# Nanobody recognition of an ABC transporter ATP-binding protein

A phenylalanine sits in a surface loop of the target, an amino acid ABC transporter ATP-binding protein from Bacillota, and side chains from a nanobody's CDR1 and CDR2 loops gather around it. None of the binders described here has been made or assayed, and all structures and binding effects are predictions.

Target sequence: MNDNSSLIVVDDVKKYYNDGEIKALDGVSTDIRKGEVVVIIGPSGSGKSTLLRTLNLLEHPTDGKIIFDGVNLMDKNVNINLHRQKMGMVFQHFNLFPHMTVLKNMTIAPMKLLKKSKEEAEKKAMELLNVVNLADRAEAYPAQLSGGQKQRVAIARSLCMDPEVMLFDEPTSALDPEMVGEVLAVMKDLANQGMTMAVVTHEMAFAREVASRVIFMADGKIVEEGTPSEIFDNPKNERLKQFLSKVI

Starting nanobody: QWQLVESGGGLVQAGGSLRLSCTASGFTDNDYIIGWYRQTAGNEREWVAFINSGGVTTYADSVEGRFTISRDNAKNTVYLQMNSLKPEDTAVYYCAATAFDFRRRRDQLYWGQGTPVTVSS

Structure prediction before any mutation:
């Protein structure tokens, strides 16, 4: 579905800590359009993960608005949990329940939140495990999985909720280098299928390959944004040039 | 360092209610699974309820329908509302969190000091 309307609007968002001494976000405005793959890059402390986490209000903005599908999530009358169900989140840490099998980790939310039968939830879970090449691990516990396998399960779990957007917060940073490629391959397949995605990552080759738009952040602000070729091949801002010289 | 501080335990009559709290500190974000275990004398700790960073909850069969776990990310606090308490719920309740330990490159389970709950008949 090619819809150019904004799915998420970020309107002058600020996030302060310690009574304003730490300005993790200091006036950020952007949007994410349906079908768009937005990659957010920047140095440590730039605010990129904080921005991503404000999109579903895991981090509550100090000021500004987050509008999801036309609904202002900052409105006190909004049931944020209903809107979060439409947003898949993949964390740097795998966030799998250690006392449950892979299959149970994937079916709990569809059954409780979408009221799916066990049969319906398990059928979808197995389909998604096949997509990520882990169908043979359905009865395993998280402790029996590699970090790369855990992260692929976490992605498949989020997809069980049929999300309108997938948010990835440094999904490969905790992985041994040999496991990074298998997780990136799953994310690339999702991007190629038209999934709306926002990704915080240091994997610049991935950004170059799949991003619709790249946002460079520093000091809690968006400094430069554009297509991958504009950002990577024709950077304008000196902070971005310095950043790229250290990571490429 | 992770630090988990429980409160809210005590003595209550069967059928009553208690609310446990666990405040977590030492995390740079809310990216962790947190919840509760309990331990009766002479037994292993058993899990009770957990909530992940996305708000998804899970409960042991023995407490489902009676206990409710919730989280307030702004306060880094997790609550366990325990209703319709039974004498067999008597235990020391431990807050526990699972987070990836970058130094050890593995998941670690971190514990609070425990808060005793006694349910009298």
């Amino acid at each position: 579905m090619n819809d150019n309307s904004s799915l998420i609007v970020v309107d002058d968002v600020k996030k302060y800590y310690n009574d304003g001494e730490i300005k993790a976000l200091d006036g950020v405005s952007t949007d994410i359009r349906k079908g768009e793959v937005v990659v957010i890059i920047g140095p440590s402390g730039s605010g990129k993960s904080t921005l991503l986490r404000t999109l579903n209000l895991l981090e509550h903005p100090t000021d500004g608005k987050i509008i999801f599908d036309g609904v202002n999530l900052m409105d006190k009358n909004v049931n944020i949990n209903l809107h979060r169900q439409k947003m898949g989140m993949v964390f740097q840490h795998f966030n799998l329940f250690p006392h449950m099998t892979v299959l149970k980790n994937m079916t709990i939310a569809p059954m409780k939140l979408l009221k799916k039968s066990k049969e319906e939830a398990e059928k979808k879970a197995m389909e998604l495990l096949n997509v990520v090449n882990l169908a043979d691990r359905a009865e395993a516990y998280p402790a029996q999985l590699s970090g790369g396998q855990k992260q692929r399960v976490a992605i498949a779990r989020s997809l069980c909720m049929d999300p309108e957007v997938m948010l990835f917060d440094e999904p490969t940073s905790a992985l041994d280098p040999e496991m990074v490629g298998e997780v990136l391959a799953v994310m690339k397949d999702l991007a190629n299928q038209g999934m709306t995605m926002a990704v915080v990552t240091h994997e610049m080759a991935f950004a170059r390959e799949v991003a619709s738009r790249v946002i460079f952040m520093a000091d809690g602000k968006i400094v430069e944004e554009g297509t991958p070729s504009e950002i990577f091949d024709n950077p304008k801002n000196e902070r971005l040039k310095q950043f790229l010289s250290k990571v490429i | 360092q992770w630090q988990l501080v429980e409160s809210g335990g005590g003595l209550v009559q069967a059928g009553g209610s208690l609310r446990l709290s666990c405040t977590a500190s030492g995390f740079t974000d809310n990216d962790y699974i947190i919840g509760w275990y309990r331990q009766t004398a002479g037994n292993e700790r058993e899990w009770v309820a957990f909530i992940n960073s996305g708000g998804v909850t899970t409960y042991a069969d023995s407490v489902e329908g009676r206990f409710t776990i919730s989280r307030d990310n702004a306060k880094n606090t997790v609550y366990l509302q325990m209703n319709s308490l039974k004498p067999e719920d008597t235990a020391v309740y431990y807050c526990a969190a699972t987070a990836f330990d970058f130094r050890r490159r593995r998941d670690q389970l971190y514990w609070g000091q425990g808060t005793p709950v006694t349910v009298s008949s």

That phenylalanine, F97, belongs to a target loop running from F91 to M100. Around it lie the target's nonpolar I108 and A174 and its charged R53, K112, K150 and D176. Each mutant is built from the running best, initially the starting nanobody, and compared with it.

## 1. S53N

Binder S53, in CDR2, rests against target F91 and hydrogen-bonds to target N95. Relative to the running best, S53N is predicted to bind about the same, and it is not kept. The asparagine gives up those contacts and only grazes target L58, while binder D31 loses its salt bridge to target R53. New packing of binder V56 and T58 against target I108 may offset these losses.

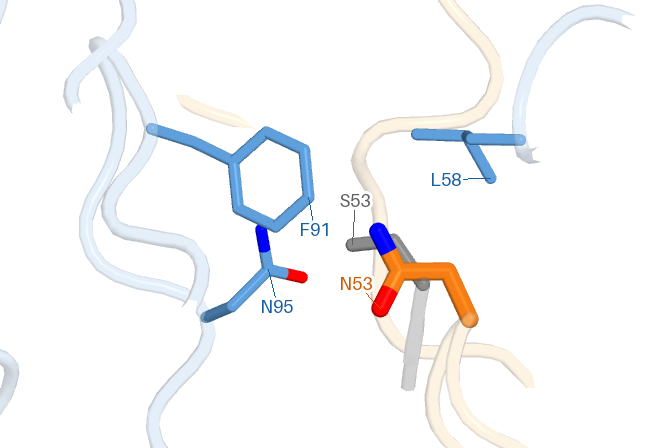
S53N beside target L58, F91 and N95, with the old side chain gray, the new one orange and the target's residues blue. In every panel, a dashed line is a polar contact in that particular model; a bond that most other predictions lack is treated as absent in the text.

## 2. S53V

The same serine, with its hydrogen bond to target N95, now becomes valine. S53V is worth a look, because it improves predicted binding, and it becomes the running best. Valine keeps the contact with target F91 without the hydrogen bond, and binder D31 loses a backbone hydrogen bond to target H93. A compact nonpolar group probably suits the neighbouring aromatic ring better than a hydroxyl or an amide does.

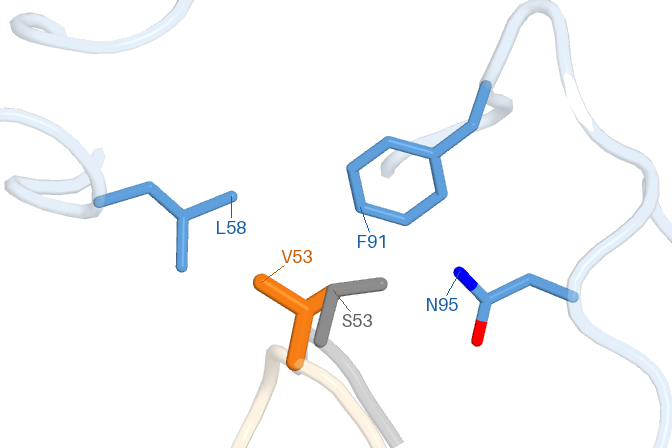
S53V with target L58, F91 and N95.

## 3. T98Y

Binder T98, in CDR3, only just reaches target P98. As long as T98Y is included, the binder is expected to outbind the running best by a wide margin, so the mutation is carried forward. Tyrosine lies against the proline, binder F50 joins it there, and binder V56 meets target I108. Aromatic rings pair well with proline rings, which probably accounts for much of the gain.

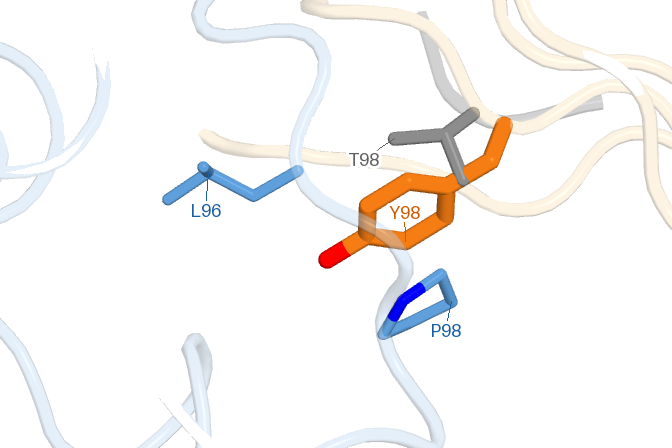
T98Y with target L96 and P98.

## 4. Y98I

Isoleucine replaces the binder tyrosine that lies against target P98. What Y98I does to predicted binding is reduce it, and tyrosine stays. Isoleucine still touches the proline, so contact alone does not explain the difference. A broad, flat ring may cover it better than the branched side chain of isoleucine or threonine.

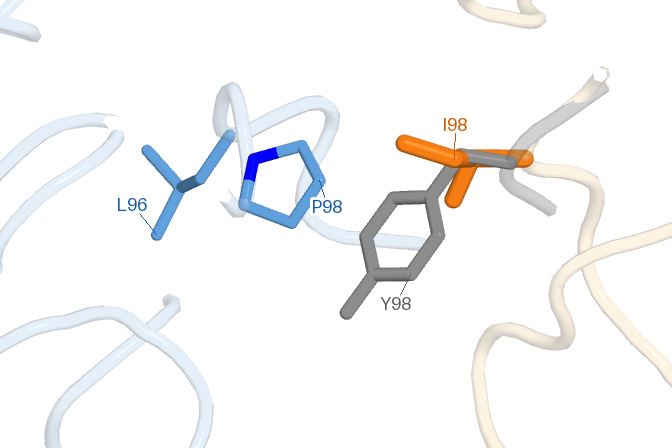
Y98I with target L96 and P98.

## 5. D31L

Binder D31, in CDR1, forms a salt bridge with target R53, leans on target F91 and H93, and makes backbone hydrogen bonds to target H93 and N95. Relative to the running best, D31L is computed to bind much the same, and aspartate is retained. Leucine preserves the packing and the bond to N95 but loses the salt bridge and the bond to H93, while binder V56 leaves target I108. Its larger nonpolar surface may compensate.

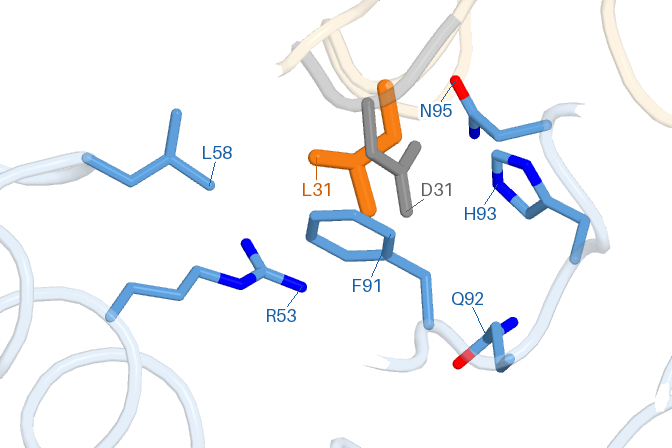
D31L among target R53, F91, H93 and N95.

## 6. D29I and D31N

Binder D29 and D31, both in CDR1, each form a salt bridge with target R53. The pairing of D29I with D31N is worth a look, because it severely impairs modelled binding. Neither is kept.

Isoleucine finds no lasting partner, and asparagine holds only a hydrogen bond to target R53. Nearby binder residues gain contacts, but in CDR3, F100 leaves target H93 and A174, and R105 releases the backbone of target L175. Removing both charges may shift how the nanobody sits, although this mutant cannot separate their effects.

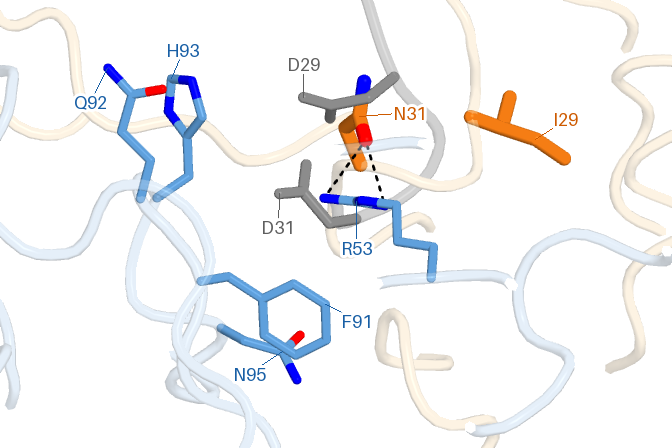
D29I and D31N with target R53, F91, H93 and N95.

## 7. D31N

Here binder D31 alone becomes an amide, removing a charge that pairs with target R53. As long as D31N is included, the binder is predicted to underperform the running best, so it is set aside. Asparagine still meets target F91 and H93 and hydrogen-bonds to target H93 and N95, but the salt bridge is gone.

Since leucine is tolerated, this position may need either a charge or extra nonpolar surface, and asparagine offers neither. The steeper fall in mutant 6 suggests that D29I adds a cost there.

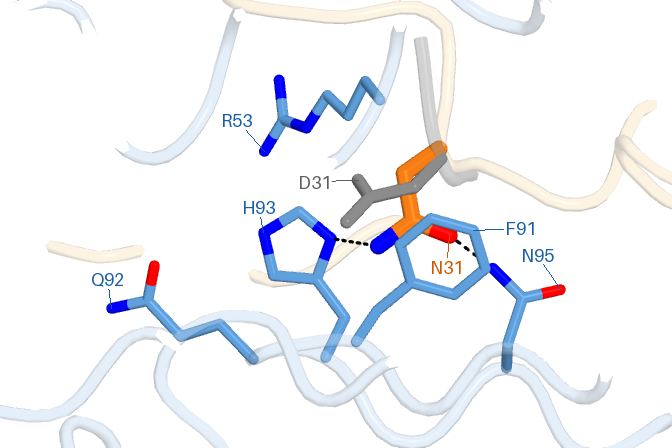
D31N with target R53, F91, H93 and N95.

## 8. Y32V and V56W

Binder Y32, in CDR1, brushes target H93 and N95, while binder V56, in CDR2, nestles against target F97 and I108. What Y32V and V56W together do to predicted binding is reduce it sharply, and both are dropped.

The new valine has no stable contact, and the tryptophan lies against target A109 and R157 instead. Binder V53 gains contact with target N95, but binder D31 and T57 lose backbone hydrogen bonds and binder T58 leaves target I108. The bulky indole may displace CDR2, though neither mutation is tested alone.

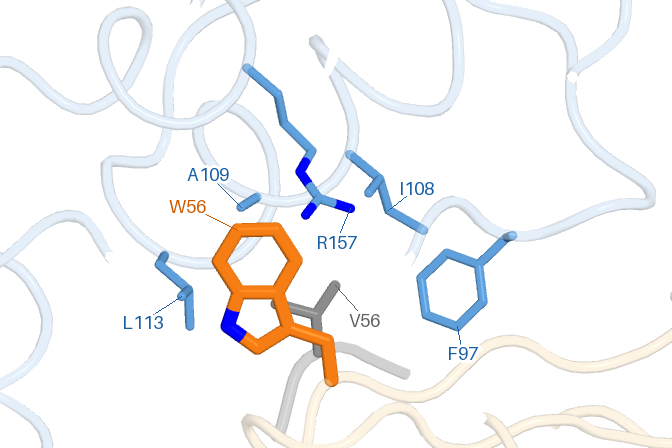
V56W with target F97, I108, A109 and R157.

## 9. D31N and Y32I

This mutant alters binder D31, the partner of target R53, and binder Y32, which skims target H93 and N95. Relative to the running best, D31N with Y32I is expected to bind worse, and the pair is not adopted. Asparagine retains only packing with target F91 and a backbone hydrogen bond to target H93, while isoleucine touches as lightly as tyrosine. The result resembles D31N alone, suggesting that Y32I matters little here.

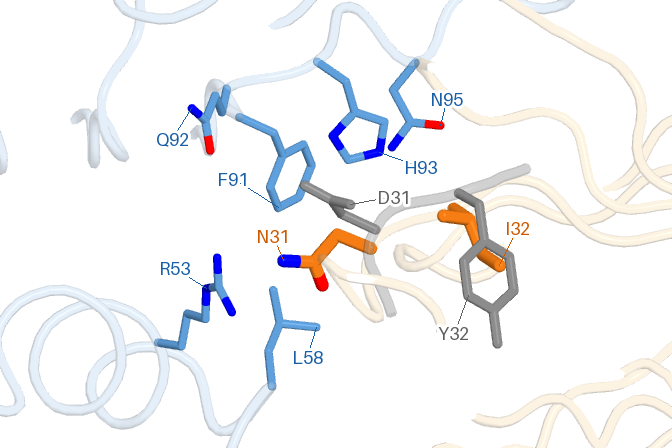
D31N and Y32I with target R53, F91, H93 and N95.

## 10. T58L

Binder T58, in CDR2, fits among target F97, M100 and I108. T58L deserves a look, because it greatly weakens predicted binding, and threonine stays. Leucine reaches only I108. Binder W47 picks up target M100, but binder F50 leaves target P98, and binder V56 leaves target F97 and I108. The longer side chain probably does not fit this nonpolar niche and pushes its neighbours away.

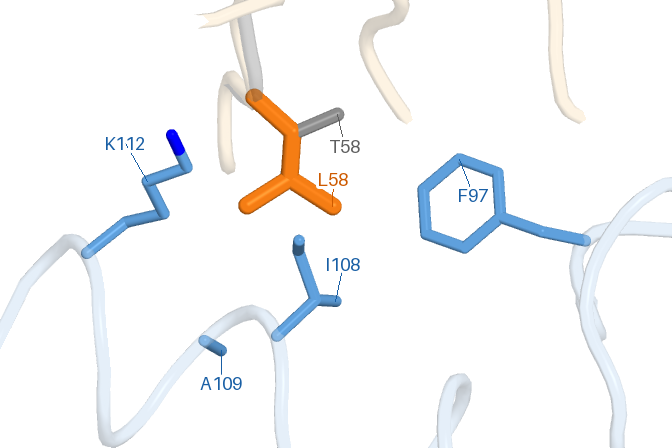
T58L with target F97, I108, A109 and K112, the old binder superimposed on the new pose.

## 11. T57F

Binder T57, in CDR2, makes a backbone hydrogen bond to target K112. With T57F included, the binder is expected to fall short of the running best, which stands. The ring lies against the lysine, but the hydrogen bond disappears. The new packing apparently does not repay that loss.

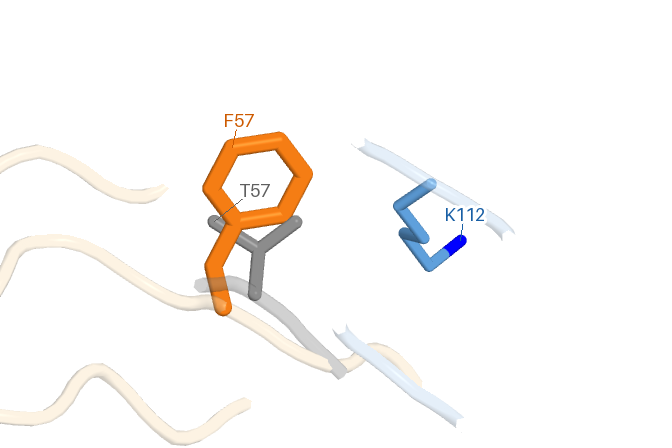
T57F beside target K112.

## 12. T57A

Alanine now replaces the same binder threonine, whose backbone bonds to target K112. What T57A does to computed binding is essentially nothing, so threonine remains. The hydrogen bond survives, which suggests that backbone placement matters more here than the threonine side chain.

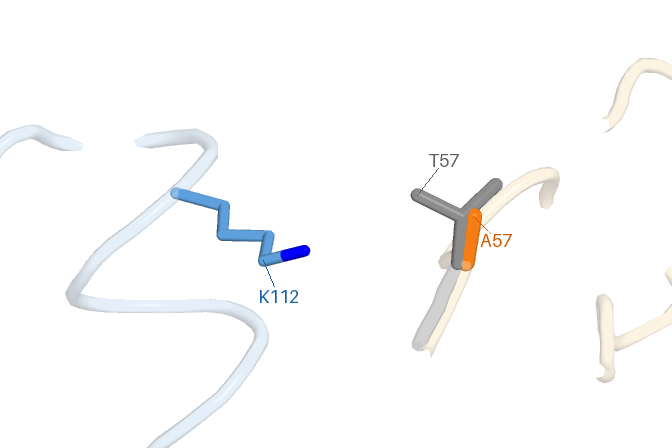
T57A beside target K112.

## 13. F100R and R105K

In CDR3, binder F100 touches target H93, F94 and A174, while binder R105 bonds to the backbone of target L175 and forms a salt bridge with target D176. Relative to the running best, F100R with R105K is predicted to bind better, and both are carried forward.

The new arginine rests on target F94, makes a backbone hydrogen bond to target H93 and bonds to the backbone of target A174, despite the like charge of target K150 nearby. The new lysine loses the salt bridge but keeps the hydrogen bond and lies along target A174, L175 and D176. Binder D107 also gains contact with F94. The added bonds and packing probably outweigh the electrostatic cost, but neither mutation can be credited alone.

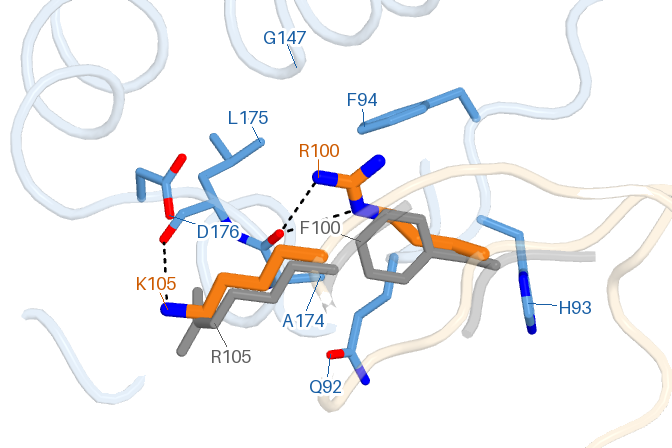
F100R and R105K with target H93, F94, A174, L175 and D176.

## 14. D29T

In the running best, binder D29 hydrogen-bonds to target H93. D29T is worth a look, because it is predicted to impair binding badly, and it is not kept. The mutant settles into no reliable arrangement on the target, so its contacts cannot explain the result. Together with mutant 6, it hints that aspartate here helps to anchor CDR1.

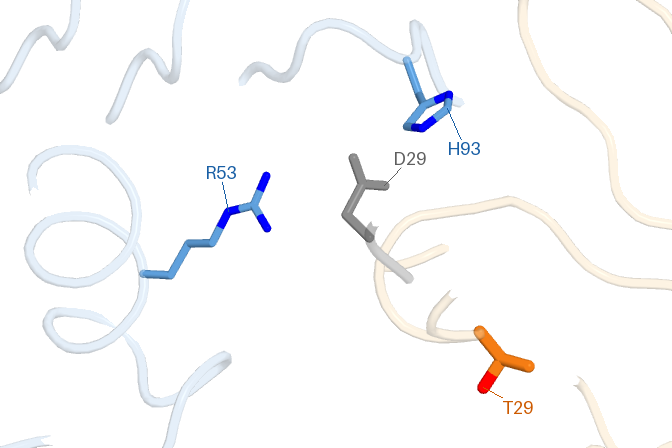
D29T with target R53 and H93, the mutant superimposed on the earlier design's pose.

## 15. D107S

Binder D107, in CDR3, touches target F94 and forms a salt bridge with target K150. As long as D107S is included, the binder is expected to trail far behind the running best, so aspartate stays. Serine makes no persistent contact, and binder R100 draws away from target H93, F94 and K150. The carboxylate may be what allows that arginine to sit near a positive charge.

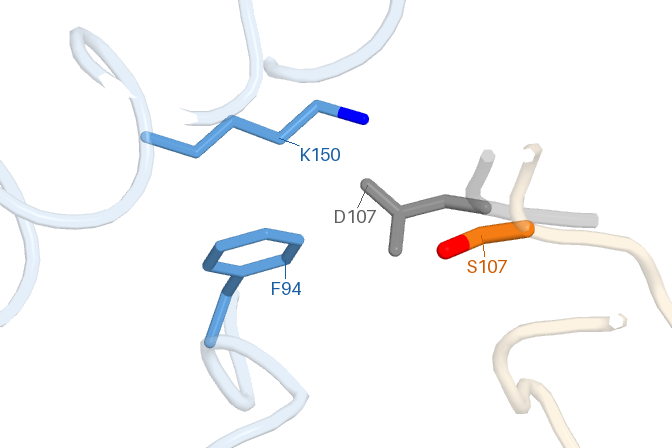
D107S with target F94 and K150.

## What the target favors

The best design overall is mutant 13, which carries S53V, T98Y, F100R and R105K. It is predicted to bind far better than the start, through a well-defined modelled interface.

Final nanobody: QWQLVESGGGLVQAGGSLRLSCTASGFTDNDYIIGWYRQTAGNEREWVAFINVGGVTTYADSVEGRFTISRDNAKNTVYLQMNSLKPEDTAVYYCAAYARDFRRKRDQLYWGQGTPVTVSS

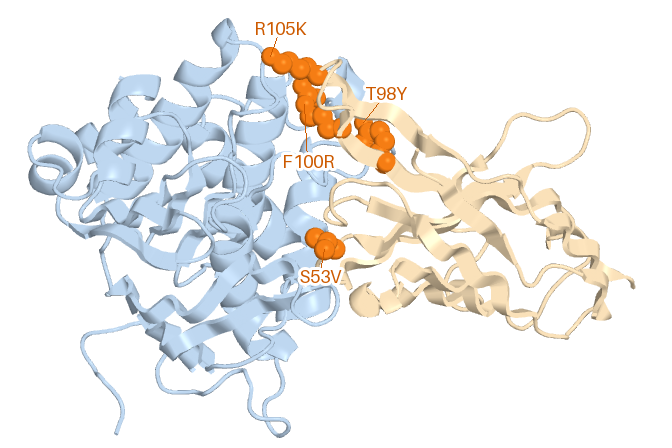
The whole final complex, with the target pale blue, the binder pale orange and the side chains that differ from the start as orange spheres.

The predictions favor a binder that closely covers the target loop from F91 to M100. That means an aromatic ring at binder position 98 against target P98, a compact nonpolar residue at binder 53 against target F91, and binder I33, F50, V56 and T58 around target F97. Binder position 57 suits a small residue that preserves the backbone bond to target K112.

Among polar contacts, they favor aspartate at binder positions 29 and 107, facing target H93 and K150 respectively, and arginine at binder 100 together with lysine at 105. Binder position 31 accepts aspartate or leucine. The changes to avoid in the binder are asparagine at 31, loss of the carboxylate at 29 or 107, and extra bulk at 57, 58 and possibly 56.